Q: A tryptophan sits on a strand at this site, beside a helix rich in aspartates. What protein is this?

A: The target is an Mrr N-terminal domain-containing protein from Sphingobacteriaceae, possibly just one domain of it. Every structure and binding effect here is a computational prediction, not a measurement.

Q: Here is the target sequence: MATKEQIKAEIFFSMFKRLHAPVINDIVVVGIVRALLNKKYQYHLDTDEFNTIGDELADAHLFRWNDNGQLALTAEGLAYMTRFK

And the starting antibody Fv, our first working design: VH: DVQLQESGPSLVKPSQTLSLTCSVTGDLGIFTVWSWIRKFPGNRLEYMGYVNYDGDARYNPSLKSRISITRDTSKNQYYLDLNSVTTEDTATYYCANGAGTYWGQGTLVTVSA VL: DIVLTQSPATLSVTPGNSVSLSCRASQSVSLNLHWYQQKSHESPRLLIKFANRLDSGIPSRFSGSGSGTDFTLSINSVETEDFGMYFCQQVYSFPFTFGGGTKLEIK

Computed backbone of the complex, before any changes:
């Protein structure tokens, strides 16, 4: 089982695992998030749930949705990233 | 359940500082940001700024350096200070969460000599 | 700042009929647009978030569509409690500006 907070943490961790130095507008790769959650919690994140979690992160101004429907990092999100190392 | 309530003076003289408090009951989690929005006579809404969980704030450039948004997490309260007010600052002031799902009732502030 | 232009400014409708309200952005905001209702002497009420996602507890007669610069709020079979002001807000780029509003009134 994975809580909303654990899923949010894995979203941030996925950025660090894929990118040495994430920058503004770097996207969340959902496949990496799903792999992390499956490995760590044996949990499958479906698309509706990811979108709900993504909306919550956008409400906090940490991400925003781009033209391709992907969750992209904001300046505020970049500043928050160190909390999830 | 979450509730927001604005409080502060309803009348402020020009050149003074307008100070408002948003009191929050309930819990929305660690990523919640708190916004201040005002509605002018004539139904125009202006997004003023926000403060996040870490106390970092961001302000609408239209308010220049007149605005300060701060918080006291021990009291679950969020504050708006608007310096050097003029009659153009007469508006109903709202606090809201970042998602826009919870709003205070609004408080009308009149700036008048 | 991103300017949101709402049209029409006023929309008169007989209850039972359907309406559409327009919000146009001066530049793309992707899906990052919210719709609010505000009745006289009340606070804004979130209806639609991120262009097309109905907020919890909002009647299904409300729906949203669009992306980029052109957005529509639709109300199927308007009810008497639906009259009031409607605002769009972009949440793409700070400051998170609002449209000028559409007043929905009884015909």
């Amino acid at each position: 089982m994975a809580t909303k907070e654990q899923i949010k943490a894995e979203i941030f961790f996925s950025m660090f695992k894929r990118l040495h130095a994430p920058v503004i507008n770097d996207i969340v790769v959902v496949g990496i998030v799903r792999a992390l959650l499956n490995k760590k919690y044996q949990y499958h994140l479906d698309t509706d749930e990811f979108n709900t979690i993504g909306d919550e992160l956008a409400d906090a101004h940490l991400f925003r949705w781009n033209d391709n429907g992907q969750l992209a990092l904001t300046a505020e999100g970049l500043a928050y990233m160190t909390r999830f190392k | 359940d979450v509730q927001l309530q604005e409080s502060g003076p309803s009348l402020v003289k020009p050149s003074q500082t307008l100070s408002l408090t948003c009191s929050v009951t309930g819990d929305l989690g660690i990523f919640t940001v708190w916004s201040w929005i005002r509605k002018f006579p004539g139904n125009r809404l202006e997004y003023m700024g926000y403060v996040n969980y870490d106390g970092d704030a961001r302000y609408n450039p239209s308010l220049k350096s007149r605005i300060s948004i701060t918080r006291d997490t021990s009291k679950n309260q969020y504050y708006l200070d608007l310096n050097s007010v003029t009659t153009e600052d007469t508006a109903t002031y709202y606090c809201a969460n970042g998602a826009g799902t919870y709003w205070g009732q609004g408080t009308l502030v009149t700036v008048s000599a | 700042d991103i300017v949101l232009t709402q049209s029409p400014a006023t929309l008169s409708v007989t209850p039972g009929n359907s309406v559409s309200l327009s919000c146009r952005a001066s530049q793309s905001v992707s899906l990052n647009l919210h719709w609010y209702q505000q009745k006289s002497h009340e606070s804004p009420r979130l209806l639609i978030k991120f262009a097309n996602r109905l907020d919890s507890g909002i009647p299904s007669r409300f729906s949203g569509s669009g992306s980029g610069t052109d957005f529509t709020l639709s109300i199927n079979s308007v009810e008497t409690e639906d009259f009031g002001m409607y605002f769009c807000q972009q949440v793409y780029s700070f400051p998170f500006t609002f449209g000028g509003g559409t007043k929905l009134e009884i015909k």

How are residues named?

A: Numbering is sequential along each chain, not by an antibody scheme. Binder residues are marked heavy or light; the rest, like that tryptophan, W65, are the target's.

Q: Is binding worse or better with light Y92E and light F96H?

A: Predicted worse. In CDR-L3, light Y92 rests against R64 and hydrogen-bonds to it through its own backbone, while light F96 lies against H61. The variant has no reliable pose, so its contacts cannot show which substitution costs more.

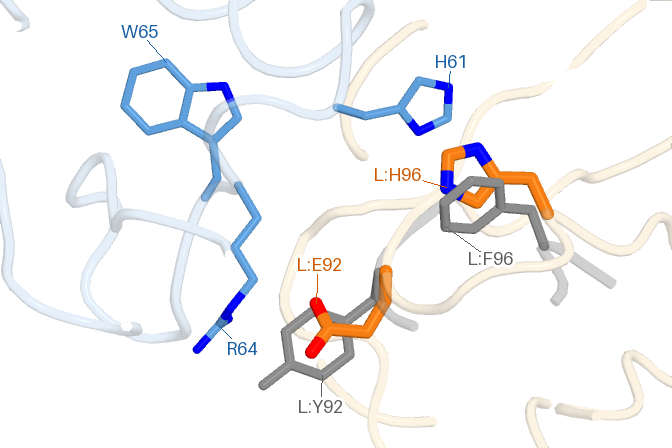
Light Y92E and light F96H near H61, R64 and W65, with old side chains gray, new ones orange and target residues blue. Each close-up shows one of several predicted models, with close polar atoms joined by dashes; the description keeps to bonds found in a majority of the models.

Q: With light S28E and light Y92I, is binding tightened or loosened?

A: Loosened, by the look of the prediction. Light S28 in CDR-L1 hydrogen-bonds to D67, which might repel a glutamate, and isoleucine lacks the ring that covers R64. With the variant's placement uncertain, both explanations are guesses.

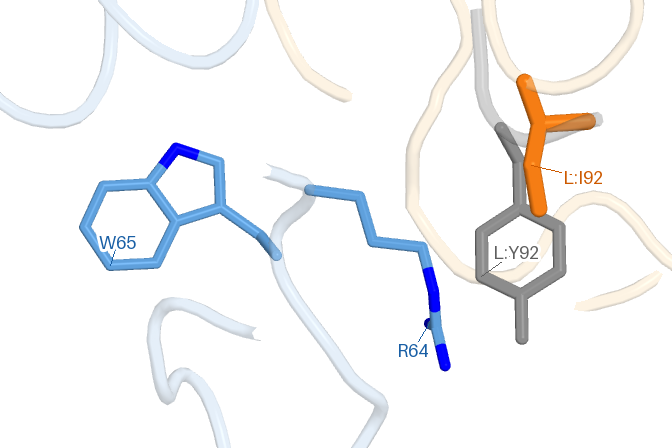
Light Y92I beside R64 and W65.

Q: Were the binder to carry heavy Y50R, heavy A99S and light S30N, how would it fare?

A: Likely worse than the working design. Heavy Y50 touches H61 and hydrogen-bonds to E76, heavy A99 meets D59, and light S30 hydrogen-bonds to D67. Three contact points change at once, and no dependable pose emerges to separate them.

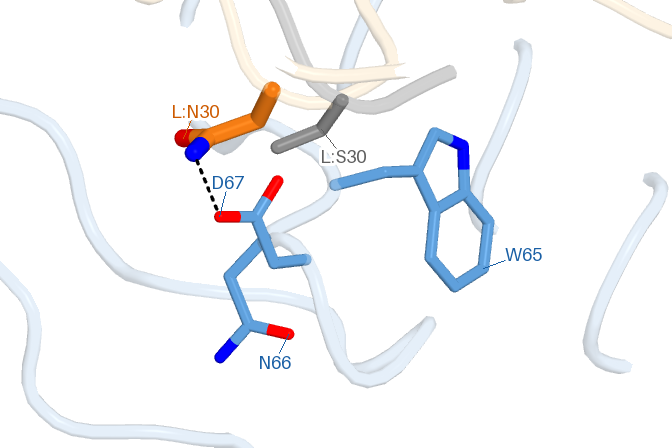
Light S30N beside W65, N66 and D67.

Q: Do light N32K and light F96R leave binding intact?

A: No, they are predicted to impair it severely. Light N32 lies against W65 and hydrogen-bonds to its backbone; light F96 contacts H61. Two long, positive side chains may fit poorly so near R64, though the new pose is too uncertain to tell.

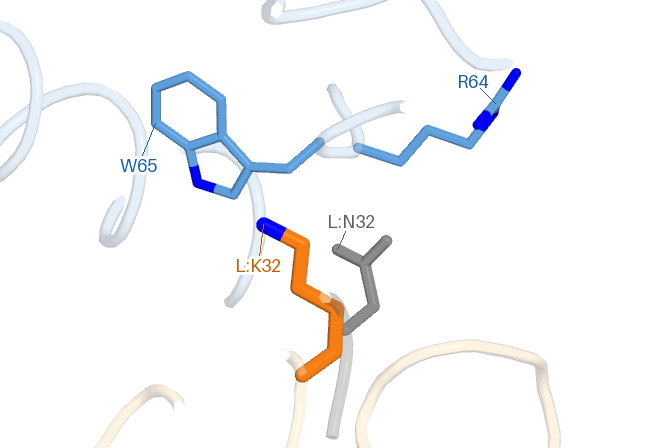
Light N32K beside R64 and W65.

Q: In your opinion, do heavy Y50N and heavy Y53I push affinity up or down?

A: Neither, the prediction suggests. In CDR-H2, the shorter heavy N50 loses the E76 bond and only grazes H61, but heavy I53 settles against Y80, which the tyrosine merely brushed. Losses and gains may cancel. The working design stays.

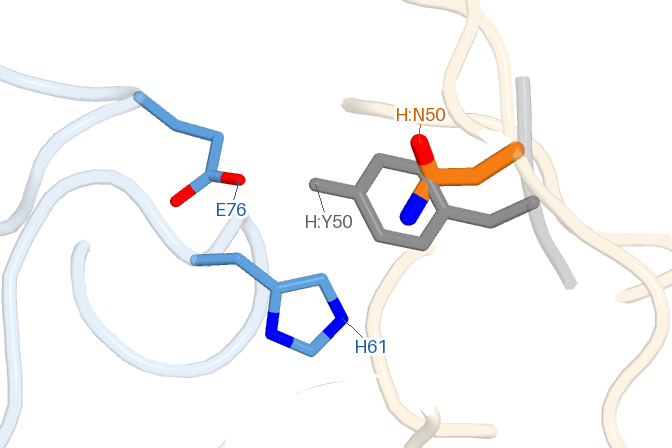
Heavy Y50N beside H61 and E76.

Q: Imagine a variant differing only by light F50Y. How would its affinity compare?

A: Higher, as modelled. The phenylalanine in CDR-L2 lies against D55, A58, D59 and W65. Tyrosine keeps the ring and adds hydrogen bonds to the D59 side chain and the backbone of D55 and D59. Its hydroxyl seems well suited to this polar helix. This becomes the working design.

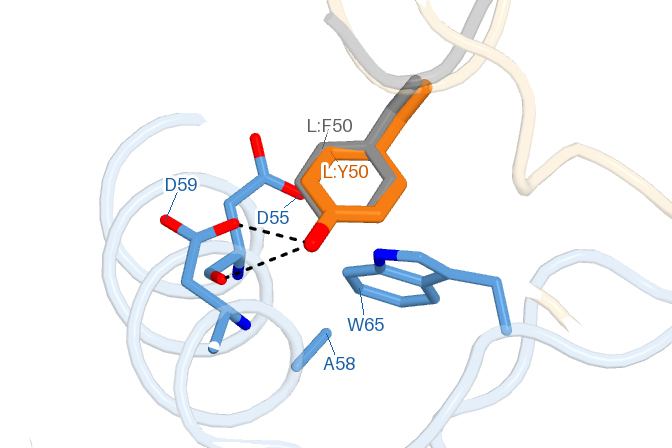
Light F50Y among D55, A58, D59 and W65.

Q: Is binding worse or better with heavy G98N?

A: Worse, by the prediction. The glycine in CDR-H3 hardly reaches D59, whereas asparagine presses against it and hydrogen-bonds to its backbone. Those added contacts do not explain the loss; perhaps the loop needs glycine's flexibility.

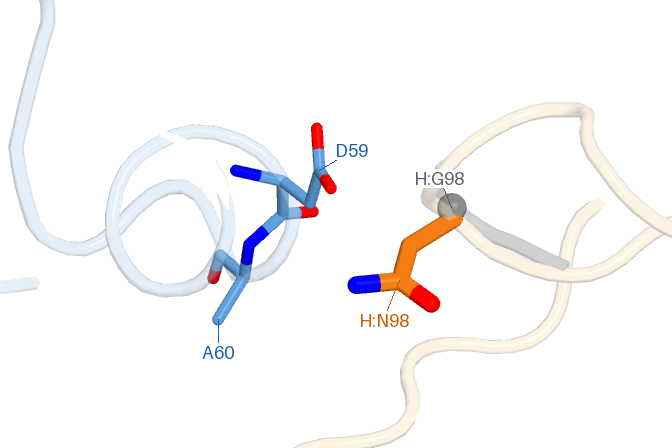
Heavy G98N beside D59 and A60.

Q: Do heavy D54G and light R53K tighten or loosen binding?

A: They are predicted to tighten it. Heavy position 54 trades a salt bridge to R83 for a hydrogen bond from its backbone. Light K53 keeps the D55 salt bridge but gives up N51. Elsewhere, heavy I30 gains backbone bonds to E5 and Y80, while light S28 loses D67. The fit may shift favorably, though neither substitution can be credited alone. Both are carried forward.

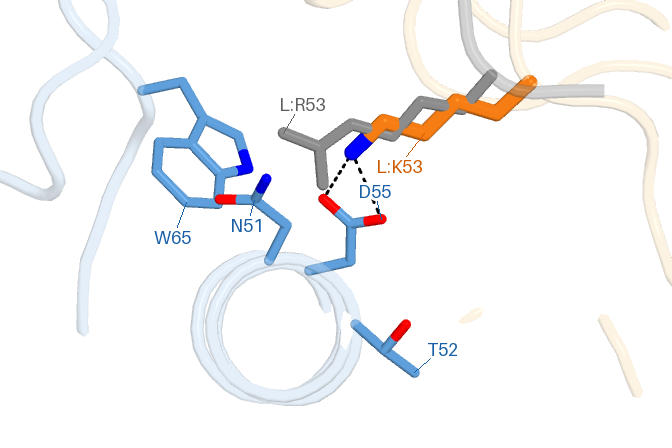
Light R53K near N51, T52, D55 and W65.

Q: How would a variant with heavy R58K, light L31R and light F96H fare?

A: Likely better than the working design, which it replaces. Heavy K58 preserves the E76 salt bridge, and light H96 still contacts H61. Light R31 reaches W65, where leucine had no lasting contact; arginine's flat, charged tip often suits an aromatic ring. Light F96H also appeared in a losing pair, so its own effect is unclear.

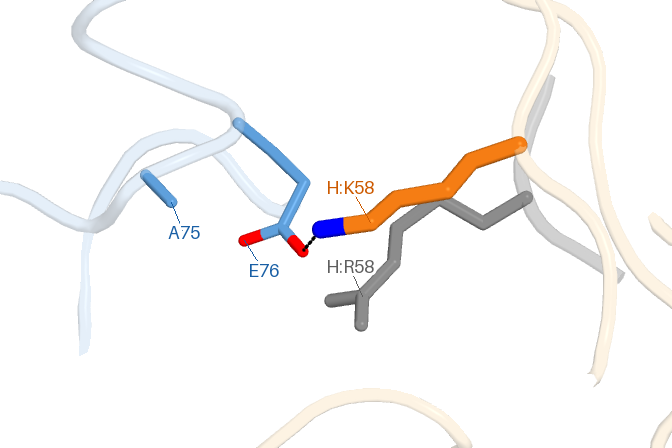
Heavy R58K beside A75 and E76.

Q: Do heavy G29N and heavy A99S leave binding intact?

A: Yes, and they are predicted to improve it. Heavy N29 in CDR-H1 hydrogen-bonds to E5, which glycine scarcely reached, and heavy S99 stays against D59. Heavy I30 also gains contact with F13, and framework residue heavy Y47 bonds to H61. Small polar groups plausibly suit these acidic neighbors. Both substitutions join the working design.

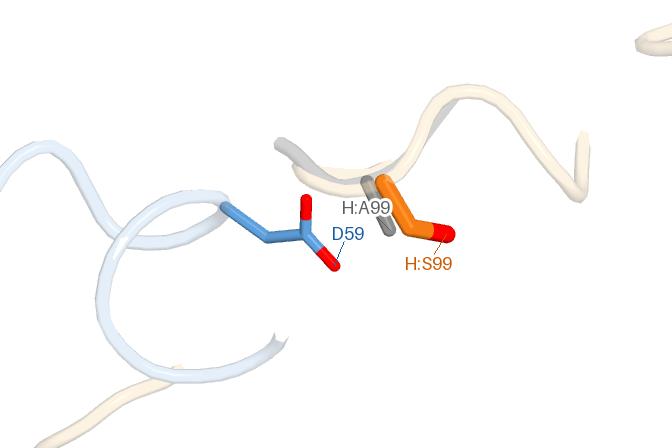
Heavy A99S beside D59.

Q: Would you expect heavy N29D and heavy V33A to move affinity up or down?

A: Sharply down, as computed. Heavy D29 gains a salt bridge with K8 but loses the hydrogen bond to E5, leaving like charges together. Heavy A33 still touches A60, with less bulk to fill the space. Either could be responsible.

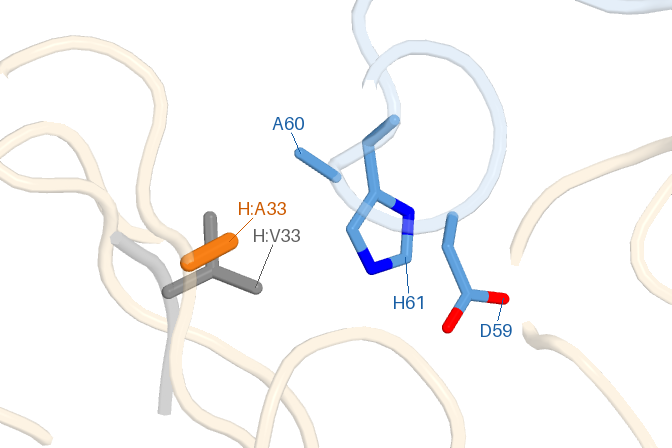
Heavy V33A near D59, A60 and H61.

Q: Suppose only heavy D56Y and light N32Q differ. How does affinity compare?

A: Predicted affinity is much lower. Heavy D56 forms a salt bridge with R83; tyrosine abandons it and leans on E76. Light Q32, one carbon longer than asparagine, still touches W65 but loses the bond to its backbone. Charge pairing and exact reach may both matter.

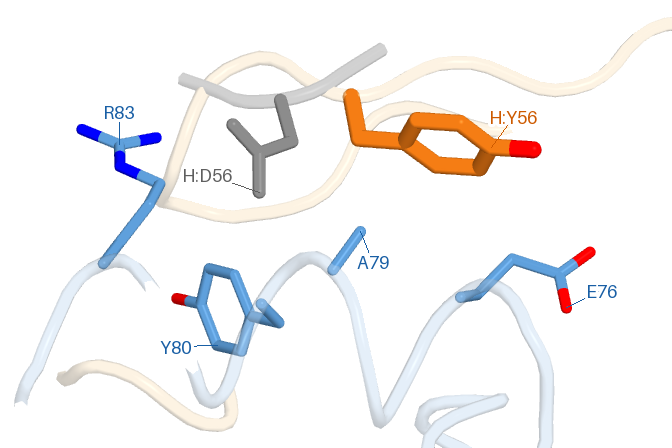
Heavy D56Y near E76, A79, Y80 and R83.

Q: Is binding better or worse with heavy S99A and light Y92V?

A: Far worse in the prediction. Heavy A99 still meets D59, and light V92 still touches R64, but the backbone hydrogen bond there disappears, as does the bond from heavy Y47 to H61. Every variant replacing light Y92 has lost ground, suggesting the tyrosine matters, although each carries another substitution.

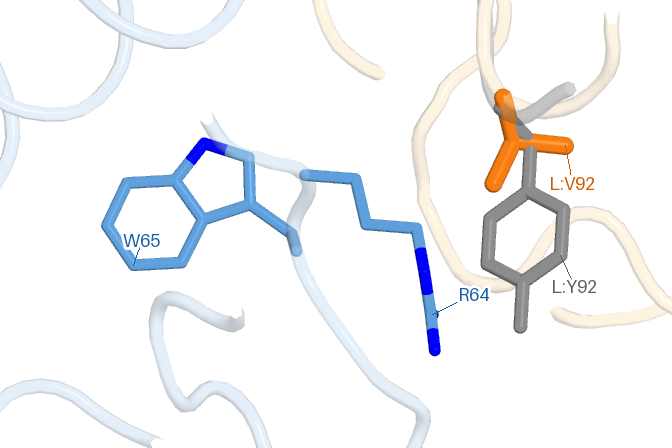
Light Y92V beside R64 and W65.

Q: With light R31E, light Y50R and light H96F, is binding tightened or loosened?

A: Loosened, as modelled. In the working design, light R31 pairs with D55 and lies against W65; glutamate holds neither. Light R50 forms salt bridges with D55 and D59 but loses tyrosine's backbone-directed bonds and its contact with A58. Light F96 keeps H61. The new salt bridges apparently cannot cover the losses.

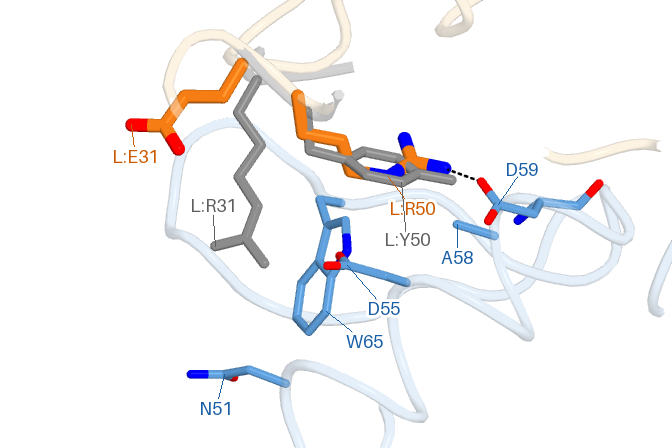
Light Y50R and light R31E near N51, D55, A58, D59 and W65.

Q: Were the binder to carry heavy F31E and light F94D, how would it do?

A: Likely worse than the working design. Heavy F31 nestles among K8, A9, F12, L57 and L62, a largely hydrophobic patch where glutamate finds no stable contact. Light D94 exchanges ring contact with H61 for a hydrogen bond. Emptying the patch is the more plausible cost.

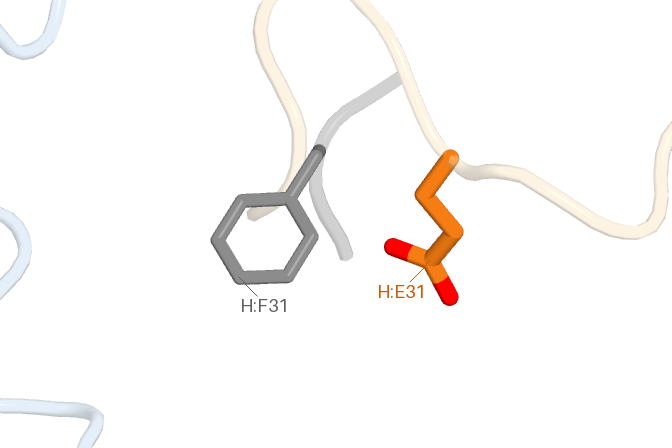
Heavy F31E, with the old binder laid onto the new pose and no target residue close enough to be drawn.

Q: Do heavy S99L and light Y50F leave binding intact?

A: No, predicted binding suffers greatly. Light F50 keeps its ring against D55, A58 and W65 but loses the hydrogen bonds to the helix, reversing the earlier gain. Heavy L99 adds a backbone bond to D59, yet puts a bulky, greasy group beside that charge, which may add to the loss.

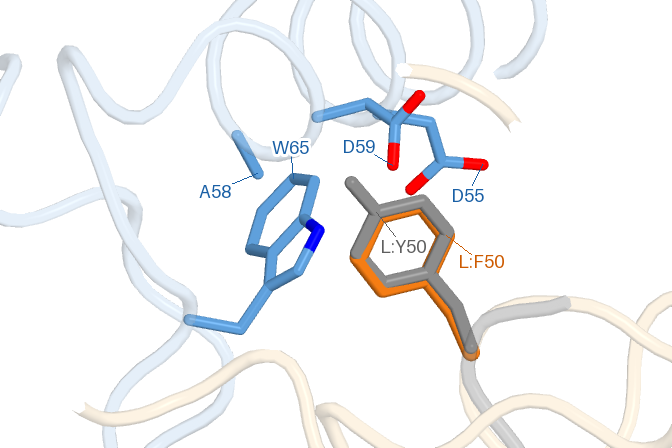
Light Y50F among D55, A58, D59 and W65.

Q: Which design is best overall?

A: The one combining heavy G29N, D54G, R58K and A99S with light L31R, F50Y, R53K and F96H. It is predicted to bind far better than the start, with a confidently modelled interface.

Its sequence is: VH: DVQLQESGPSLVKPSQTLSLTCSVTGDLNIFTVWSWIRKFPGNRLEYMGYVNYGGDAKYNPSLKSRISITRDTSKNQYYLDLNSVTTEDTATYYCANGSGTYWGQGTLVTVSA VL: DIVLTQSPATLSVTPGNSVSLSCRASQSVSRNLHWYQQKSHESPRLLIKYANKLDSGIPSRFSGSGSGTDFTLSINSVETEDFGMYFCQQVYSFPHTFGGGTKLEIK

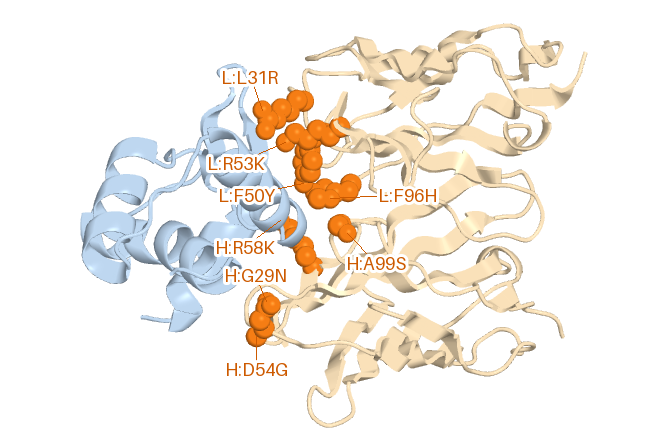
The final complex, with the target pale blue, the binder pale orange and side chains that differ from the start as orange spheres.

Q: What does this target want from a binder?

A: The predictions favor tyrosine at light 50, with its ring against W65 and hydrogen bonds to D55 and D59. That is the only gain traced to a single substitution.

Less directly, they favor aromatic rings at heavy 31 for the F12 patch and at light 92 for R64, and rings at heavy 50 and light 94 and 96 accompany H61. Charges are matched: light R31 and light K53 with D55, heavy K58 with E76, and heavy D56 with R83. Short polar side chains supply hydrogen bonds, from heavy N29 to E5, light N32 to the W65 backbone, and light S28 and light S30 to D67.

They argue against acids facing E5, D55 or D67, charge in the hydrophobic patch, lengthening light N32, and bulk at heavy 98 or 99. An extra salt bridge or hydrogen bond does not by itself mean better predicted binding.